A binder for this site on a CBS domain-containing protein from Myxococcales had to cover a chemically mixed surface. Nonpolar helical side chains lay among arginines, an aspartate and exposed loop backbone, so burying the greasy patches also meant accommodating their charged and polar neighbors.

Target sequence: MLCEEIMKRDVELVRPYDNLHTAARKMRDKGVGFLPVVDDQGKPVGTLTDRDITVRVSSQDHRPSNVSVREAMSPGAVTCRRWDDIHIAENLMARNQKSRIICVDESGVLIGVISLSDIAKMEEGPRAAEVLREVAQREAHPTVV

Starting sequence of the 67-residue minibinder: MSEEEEDYEFLKDLLETLKTSYKQAERLYKKAGGVIREMAERRLKQLAEAIKLIEREIKKEEERMRQ

Folding the sequences together gives this model.
């Protein structure tokens, strides 16, 4: 089973120069708590979550609506290729303790996103539970990453 | 739109996003078992705290705009 067969293709995006208000509006409109951050060529450069935005609101040093996505995002992205077997994406999620993986084409352009819940719907069993445990441990001890 | 109105709208948009995330985590918590349910429960607690924080910030902004 290939990553492109599971990935969600209709993915809302933001750019590093967008502000957090734009990001929050896109999250609201699409009912998502996660947005890939892409450059002008559509290549992933980071990720932004509703938690990233909330952390910036708790800061009293800045106007949070004008903070850039680049400033608030987690830089870099863990990616898989469209033709990768889904087990590669599962291993990447576990190794990097991420619940989402960005799928890219041959030029490195984002073509979709795979979430752990997407994989859990397609398969049940010890593998999905193992990946979730690794992700849950990171969230319980969020000291780095 | 003024800067105060933009900050208010941003906070309202963020609150709606967080509430939607909460509903999604709640659905997962009710249907899942094991580690998935534990993860959903932890996310629910984090989202509840975030929602309370943003609600307080909205109230502060509403008070400021009344003055």

Every complex described here was modeled, and every binding outcome was predicted from those models, not measured.

The binder met the target with two helices. The first ran from the target's R63 and S65, past H21 and R28, to the G31 loop, while the second reached the target's D50, V57, S58 and L132. Each variant was compared with the reference, the best design up to that point, which was initially the starting sequence. Replacements always refer to the binder.

Introducing D13→Q/T17→Y left the predicted affinity about unchanged, and neither replacement was kept. In the first helix, D13 had formed a salt bridge with the target's R28 and a hydrogen bond with H21, whereas glutamine only grazed them. Y17 exchanged threonine's hydrogen bonds to the target's A24 and R28 backbone for bonds to D50 and the V32 backbone, and the binder moved. Gains at one position may have offset losses at the other.

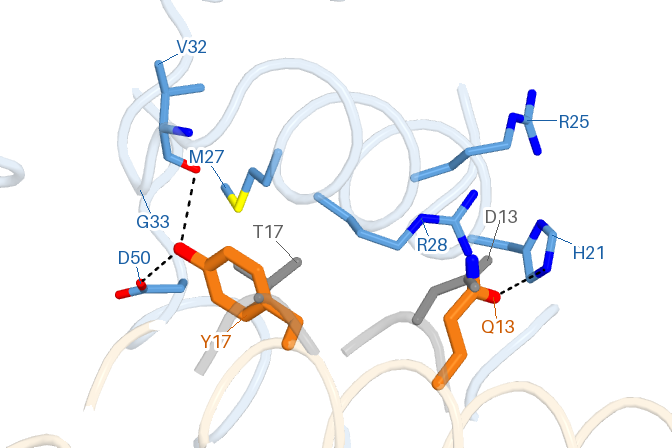
T17→Y and D13→Q, with old side chains in gray, new ones in orange, and target residues including H21, R28, V32 and D50 in blue. Here and below, any dashes link polar atoms that lie close in one sampled model; only those that persist from model to model count as bonds in the text.

The D13→K variant was predicted to leave the binder much less able to bind. Lysine still lay against the target's R28, but the salt bridge and the bond to H21 were gone, and the binder sat differently. Placing a positive charge beside arginine was the likely cause.

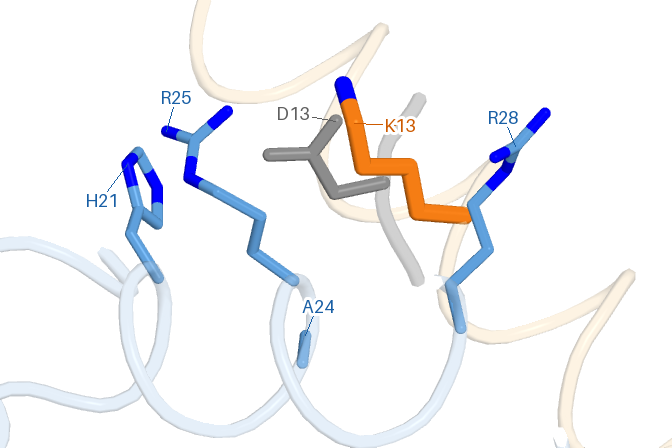
D13→K near the target's H21, A24, R25 and R28.

For the F10→R/E16→Y variant, computed affinity declined sharply. F10 had nestled among the target's L20, H21, A24, I53, V57, P64 and S65, and E16 had rested against R28. The variant could not be placed reliably, so its contacts were unknown, though a charged arginine would plausibly suit that largely nonpolar pocket poorly.

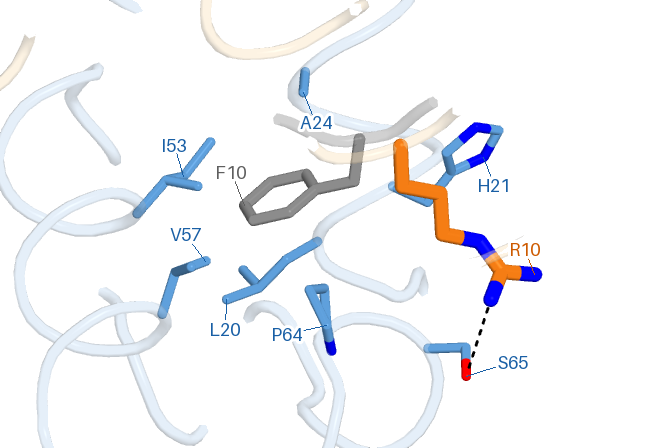
F10→R among the target's L20, H21, A24, I53, V57 and P64.

Introducing D13→K/M39→H greatly decreased the predicted affinity. K13 again put positive charge close to the target's R28. In the second helix, M39 had touched the target's L132, while histidine met S99 and L116 in a displaced complex. Lysine alone had already fared badly, and histidine offered no evident rescue.

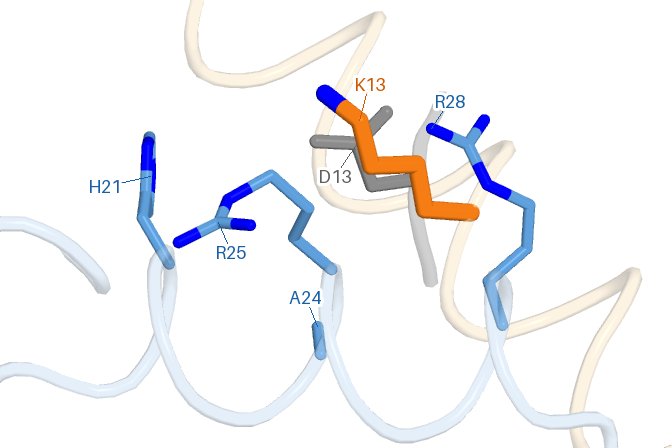
D13→K beside the target's H21, A24, R25 and R28.

The Q24→E/Q46→E variant was expected to bind better, and it became the reference. Q24 had hydrogen-bonded to the target's G31 backbone, whereas E24 formed a salt bridge with R100. Position 46, in the second helix, only brushed the target's R51 before and after, and the binder's L28, I36 and M39 gained contact with the target's L116. Added negative charge probably suited the nearby arginines, although neither replacement was tested alone.

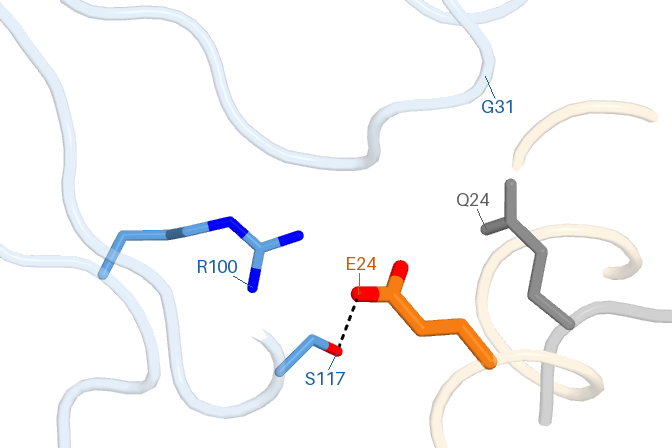
Q24→E with the target's G31, R100 and S117.

For the L18→Y/L53→V variant, predicted affinity fell steeply. The binder's L18 had lain against the target's D50, and its L53 against S58. No trustworthy arrangement emerged for the new complex, so crowding by tyrosine could not be distinguished from the shorter reach of valine.

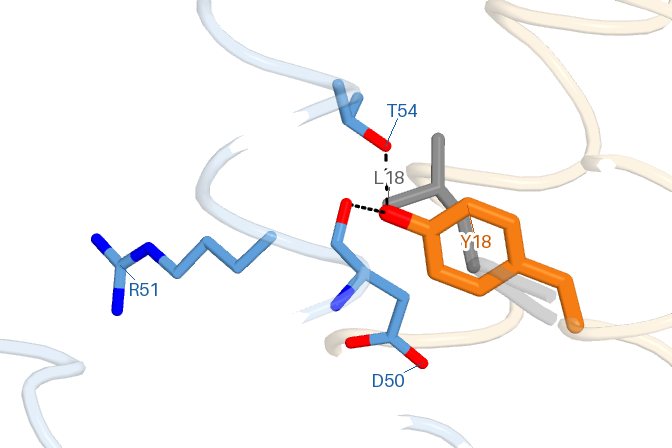
L18→Y near the target's D50, R51 and T54.

Introducing L11→I/D13→E greatly weakened the modeled binding. Isoleucine hardly reached the target's V57, which leucine had covered. E13 retained the salt bridge with the target's R28 but lost contact with A24, and the binder's D7 lost its hydrogen bond to S65. Both replacements preserved the type of side chain, suggesting that shape or length mattered at one or both positions.

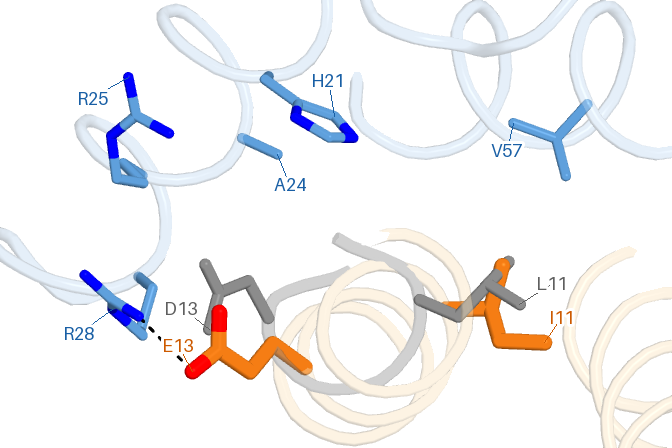
D13→E and L11→I with the target's A24, R28 and V57.

The T17→M variant was predicted to leave the binder far less able to bind. Methionine touched the target's A24, M27, R28 and D50 but could not make threonine's hydrogen bond to the R28 backbone. The binder's F10 and D13 also drew away from A24, and L11 from V57. Methionine may have disturbed the seating of the helix, though bulk alone was a poor explanation, since tyrosine had been tolerated alongside D13→Q.

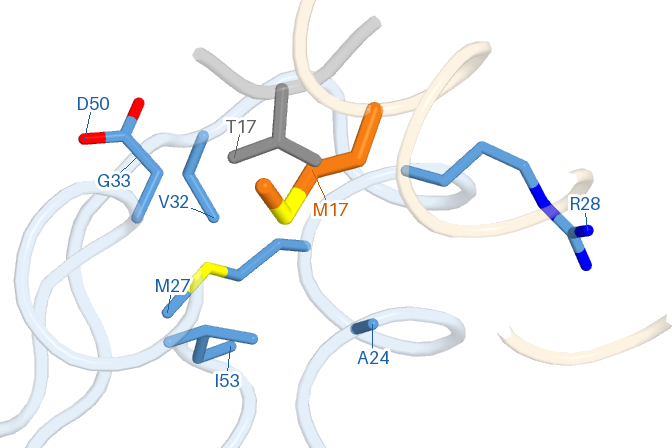
T17→M among the target's A24, M27, R28 and D50.

For the E6→W/S21→N variant, the expected affinity declined. Tryptophan gave up the salt bridge from E6 to the target's R63 and leaned on H21 and S65. N21 kept serine's hydrogen bond to the target's D50 and added one to the V32 backbone, but the binder's T20 lost touch with G31. The new contacts apparently did not repay the losses.

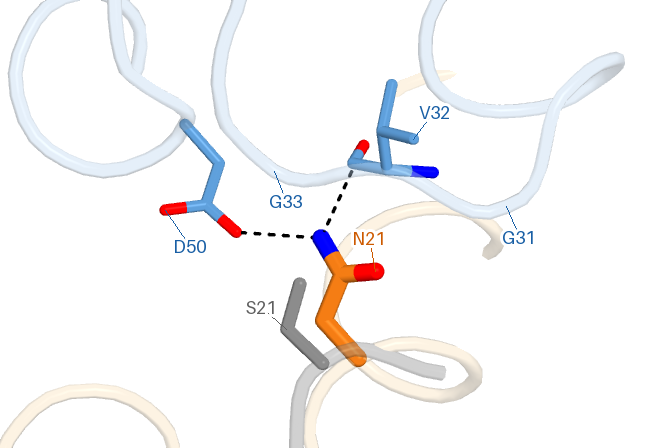
S21→N beside the target's G31, V32, G33 and D50.

Introducing F10→H/E16→D caused a large drop in predicted affinity. It put a smaller, more polar ring where phenylalanine had filled the target's pocket, and shortened the acid that had touched the target's R28. The modeled placement was too uncertain to show which change mattered.

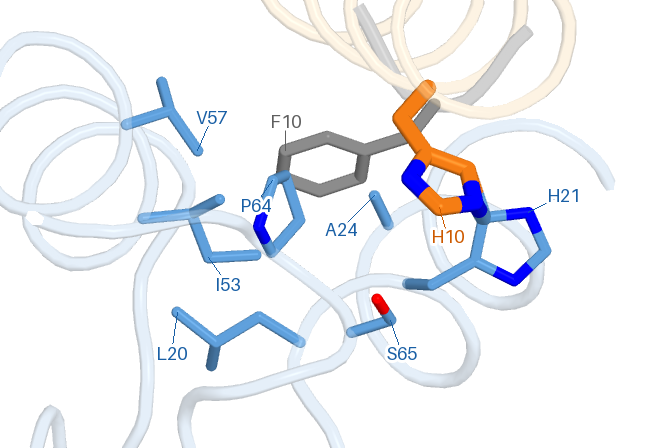
F10→H in the pocket lined by the target's L20, H21, A24, I53 and V57.

The V35→W variant was predicted to make the binder better able to bind, and it was adopted as the reference. In the previous reference, this second-helix valine had only skimmed the target's A94. Tryptophan spread across M93, A94, Q97, A136 and A140 and hydrogen-bonded to the V135 backbone, while the binder's I36 gained contact with V135 and A136. The broad ring and its NH donor probably exploited surface that valine could not reach.

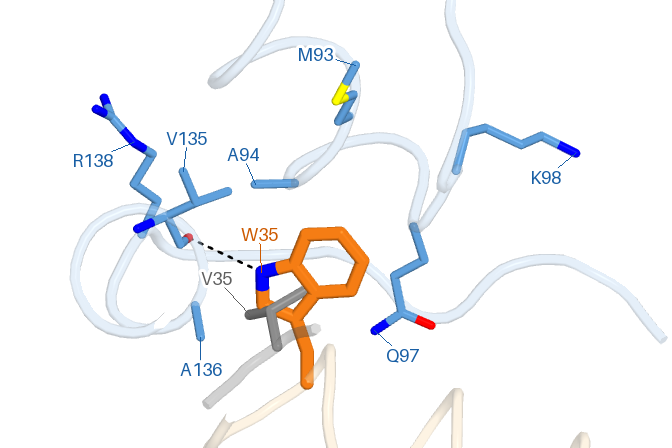
V35→W with the target's M93, A94, Q97, V135 and A136.

For the L18→F/E57→R variant, modeled affinity declined markedly. F18 added the target's T54 to leucine's contact with D50, and the binder's R57 hydrogen-bonded to the backbone of the target's V57, which glutamate had scarcely met. However, the binder's D13 lost contact with A24 and R25. A ring at position 18 may have crowded the interface, but the added positive charge could also have contributed.

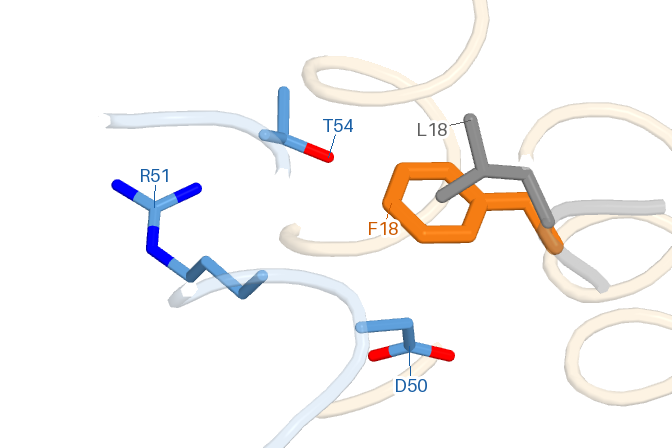
L18→F near the target's D50, R51 and T54.

Introducing E6→W/F10→T made little difference to the predicted affinity, and the reference stayed. Threonine abandoned most of the phenylalanine pocket but hydrogen-bonded to the target's H21 and touched P64. W6 also settled against H21, which E6 had only grazed, and the binder's E9 gained a salt bridge with the target's R25. These gains may have compensated for the missing ring.

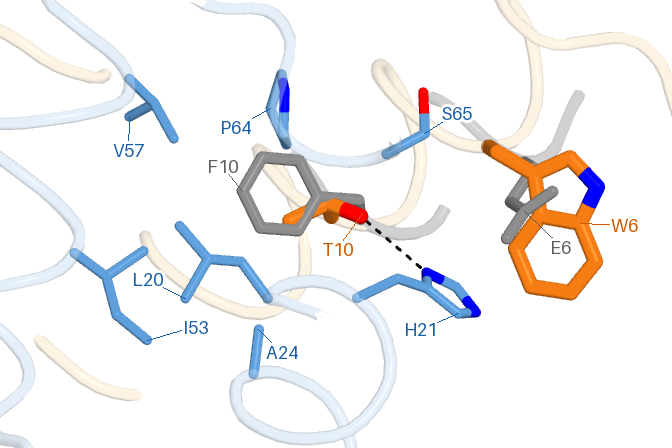
F10→T and E6→W around the target's H21, P64 and S65.

The F10→H/E24→Y variant was expected to bind much more weakly. Of the target's pocket, histidine retained only H21 and P64. Tyrosine lost the E24 salt bridge to the target's R100 and its hydrogen bond to S117, making just a glancing contact with G31. Either loss could have contributed, though both variants carrying H10 had now fared badly.

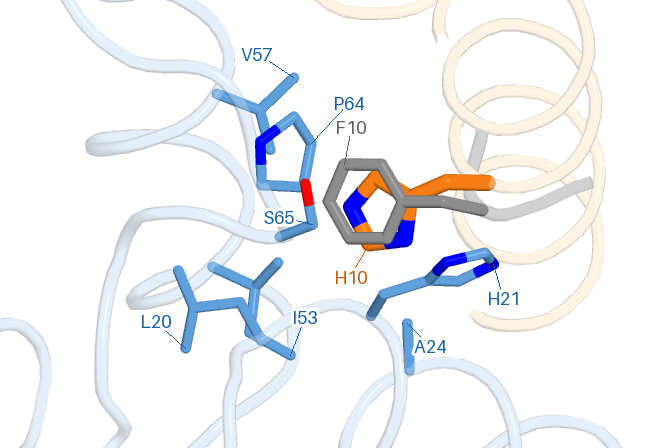
F10→H with the target's L20, H21, I53, V57 and P64.

For the T20→I/E46→L variant, the computed affinity went down. Isoleucine touched the target's G31 much as threonine had. In the current reference E46 formed a salt bridge with the target's R51, and leucine kept the contact without the charge pairing, which was the more visible explanation.

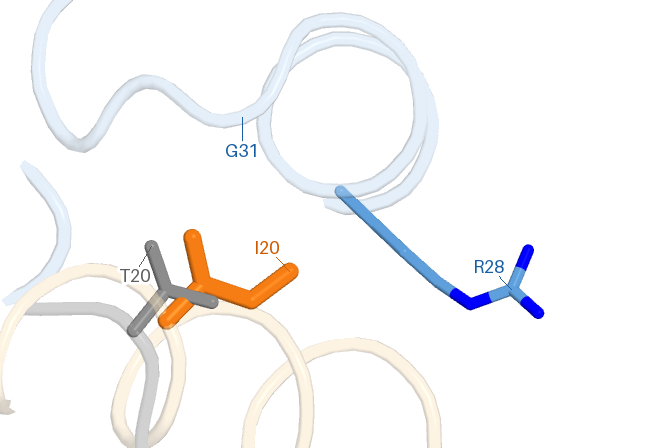
T20→I beside the target's R28 and G31.

Introducing L14→F decreased the predicted affinity. Leucine had rested on the target's I53, and phenylalanine reached D50 and T54 as well. Meanwhile, the binder's F10 lost contact with the target's S65, L11 with V57, and D13 with R25. The larger side chain seemed to gain its contacts at the expense of its neighbors on the first helix.

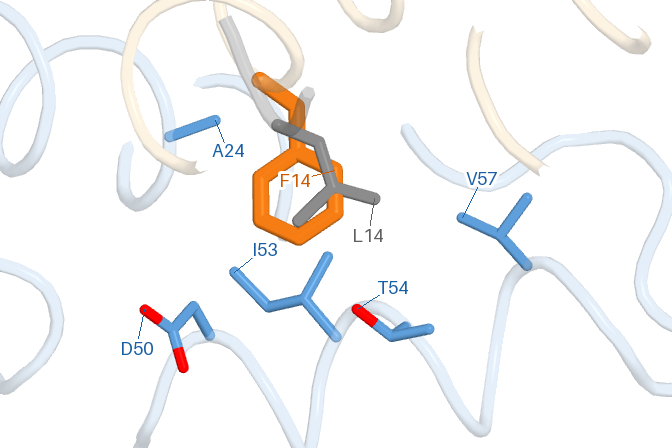
L14→F among the target's D50, I53, T54 and V57.

The T17→V/S21→Q variant was predicted to leave the binder better able to bind, and it became the reference. Valine, close to threonine in shape, lay against the target's M27 and R28 without the backbone hydrogen bond. Q21 traded serine's bond to the target's D50 for one to the G31 backbone and lined V32 and G33. The binder's D13 regained its bond to H21, although E24 let go of R100 and S117. A closer fit to the loop may have helped, but the two replacements were not separated.

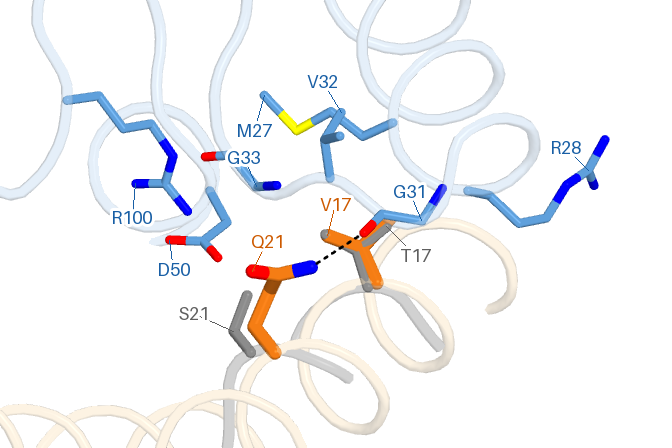
T17→V and S21→Q with the target's M27, R28, G31, V32, G33 and D50.

For the F10→G/L11→E variant, the expected affinity declined. Glycine left the pocket essentially empty, with only faint contact to the target's H21 and A24. E11 still touched the target's V57, but set a charged group against a nonpolar one. Both changes plausibly reduced hydrophobic burial.

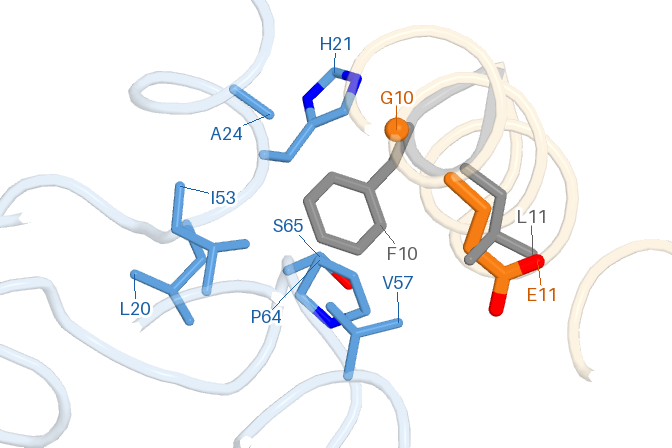
F10→G and L11→E near the target's H21, A24, I53 and V57.

Introducing Q21→H lowered the modeled affinity. Histidine kept glutamine's contacts with the target's G31, V32 and G33 and added a hydrogen bond to the G33 backbone. Yet the binder moved, separating its D7 and F10 from the target's S65 and its L11 from V57. The stiffer ring may have satisfied the loop only by unseating the other end of the helix.

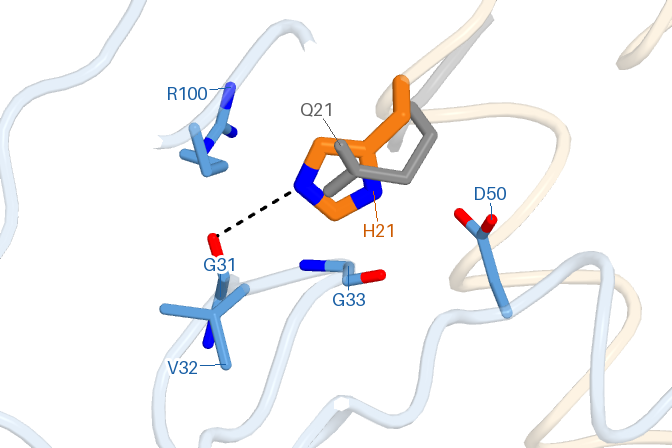
Q21→H beside the target's G31, V32 and G33.

The best design overall carried T17→V/S21→Q/Q24→E/V35→W/Q46→E. It was predicted to bind far better than the starting sequence, and its interface was modeled with confidence.

Final sequence: MSEEEEDYEFLKDLLEVLKTQYKEAERLYKKAGGWIREMAERRLKELAEAIKLIEREIKKEEERMRQ

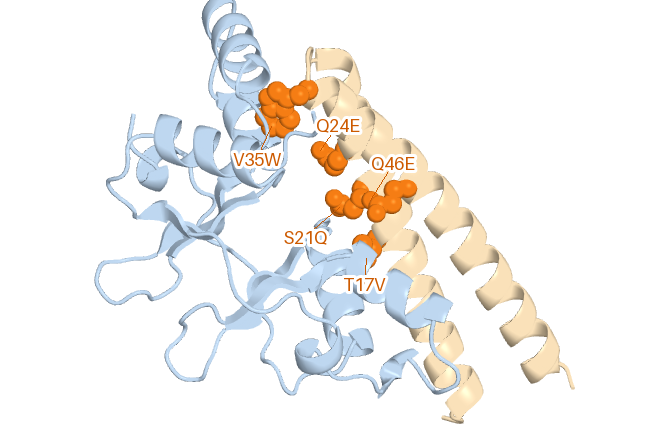
The final complex, with the target in pale blue, the binder in pale orange, and side chains that differ from the start as orange spheres.

Taken together, the predictions favored a binder with nonpolar side chains fitted to the target's hydrophobic patches and acids facing its arginines. On the first helix, that meant F10 in the pocket around the target's L20, A24, I53 and V57, backed by leucines at 11, 14 and 18, although T10 paired with W6 did about as well. The binder's D13 paired with the target's R28 and H21, and E3, E6 and D7 with R63. Compact V17 together with flexible, polar Q21 suited the target's M27 and the G31 loop.

On the second helix, the clearest single gain was W35, which lay against the target's A94 and A136 and bonded to nearby backbone, with the binder's I36 alongside. The binder's E46 paired with the target's R51, and its R43 with D50. E24 arrived in a favored pair, but its salt bridge did not persist in the final model.

The predictions argued against lysine at binder position 13, phenylalanine at 14, methionine at 17 and histidine at 21. With less certainty, because the replacements came in pairs, they also disfavored arginine, histidine or glycine at 10, aromatic rings at 18, and removal of the acid at 46. Extra contacts at one position were generally not favored when they came with a loss of grip elsewhere along the first helix.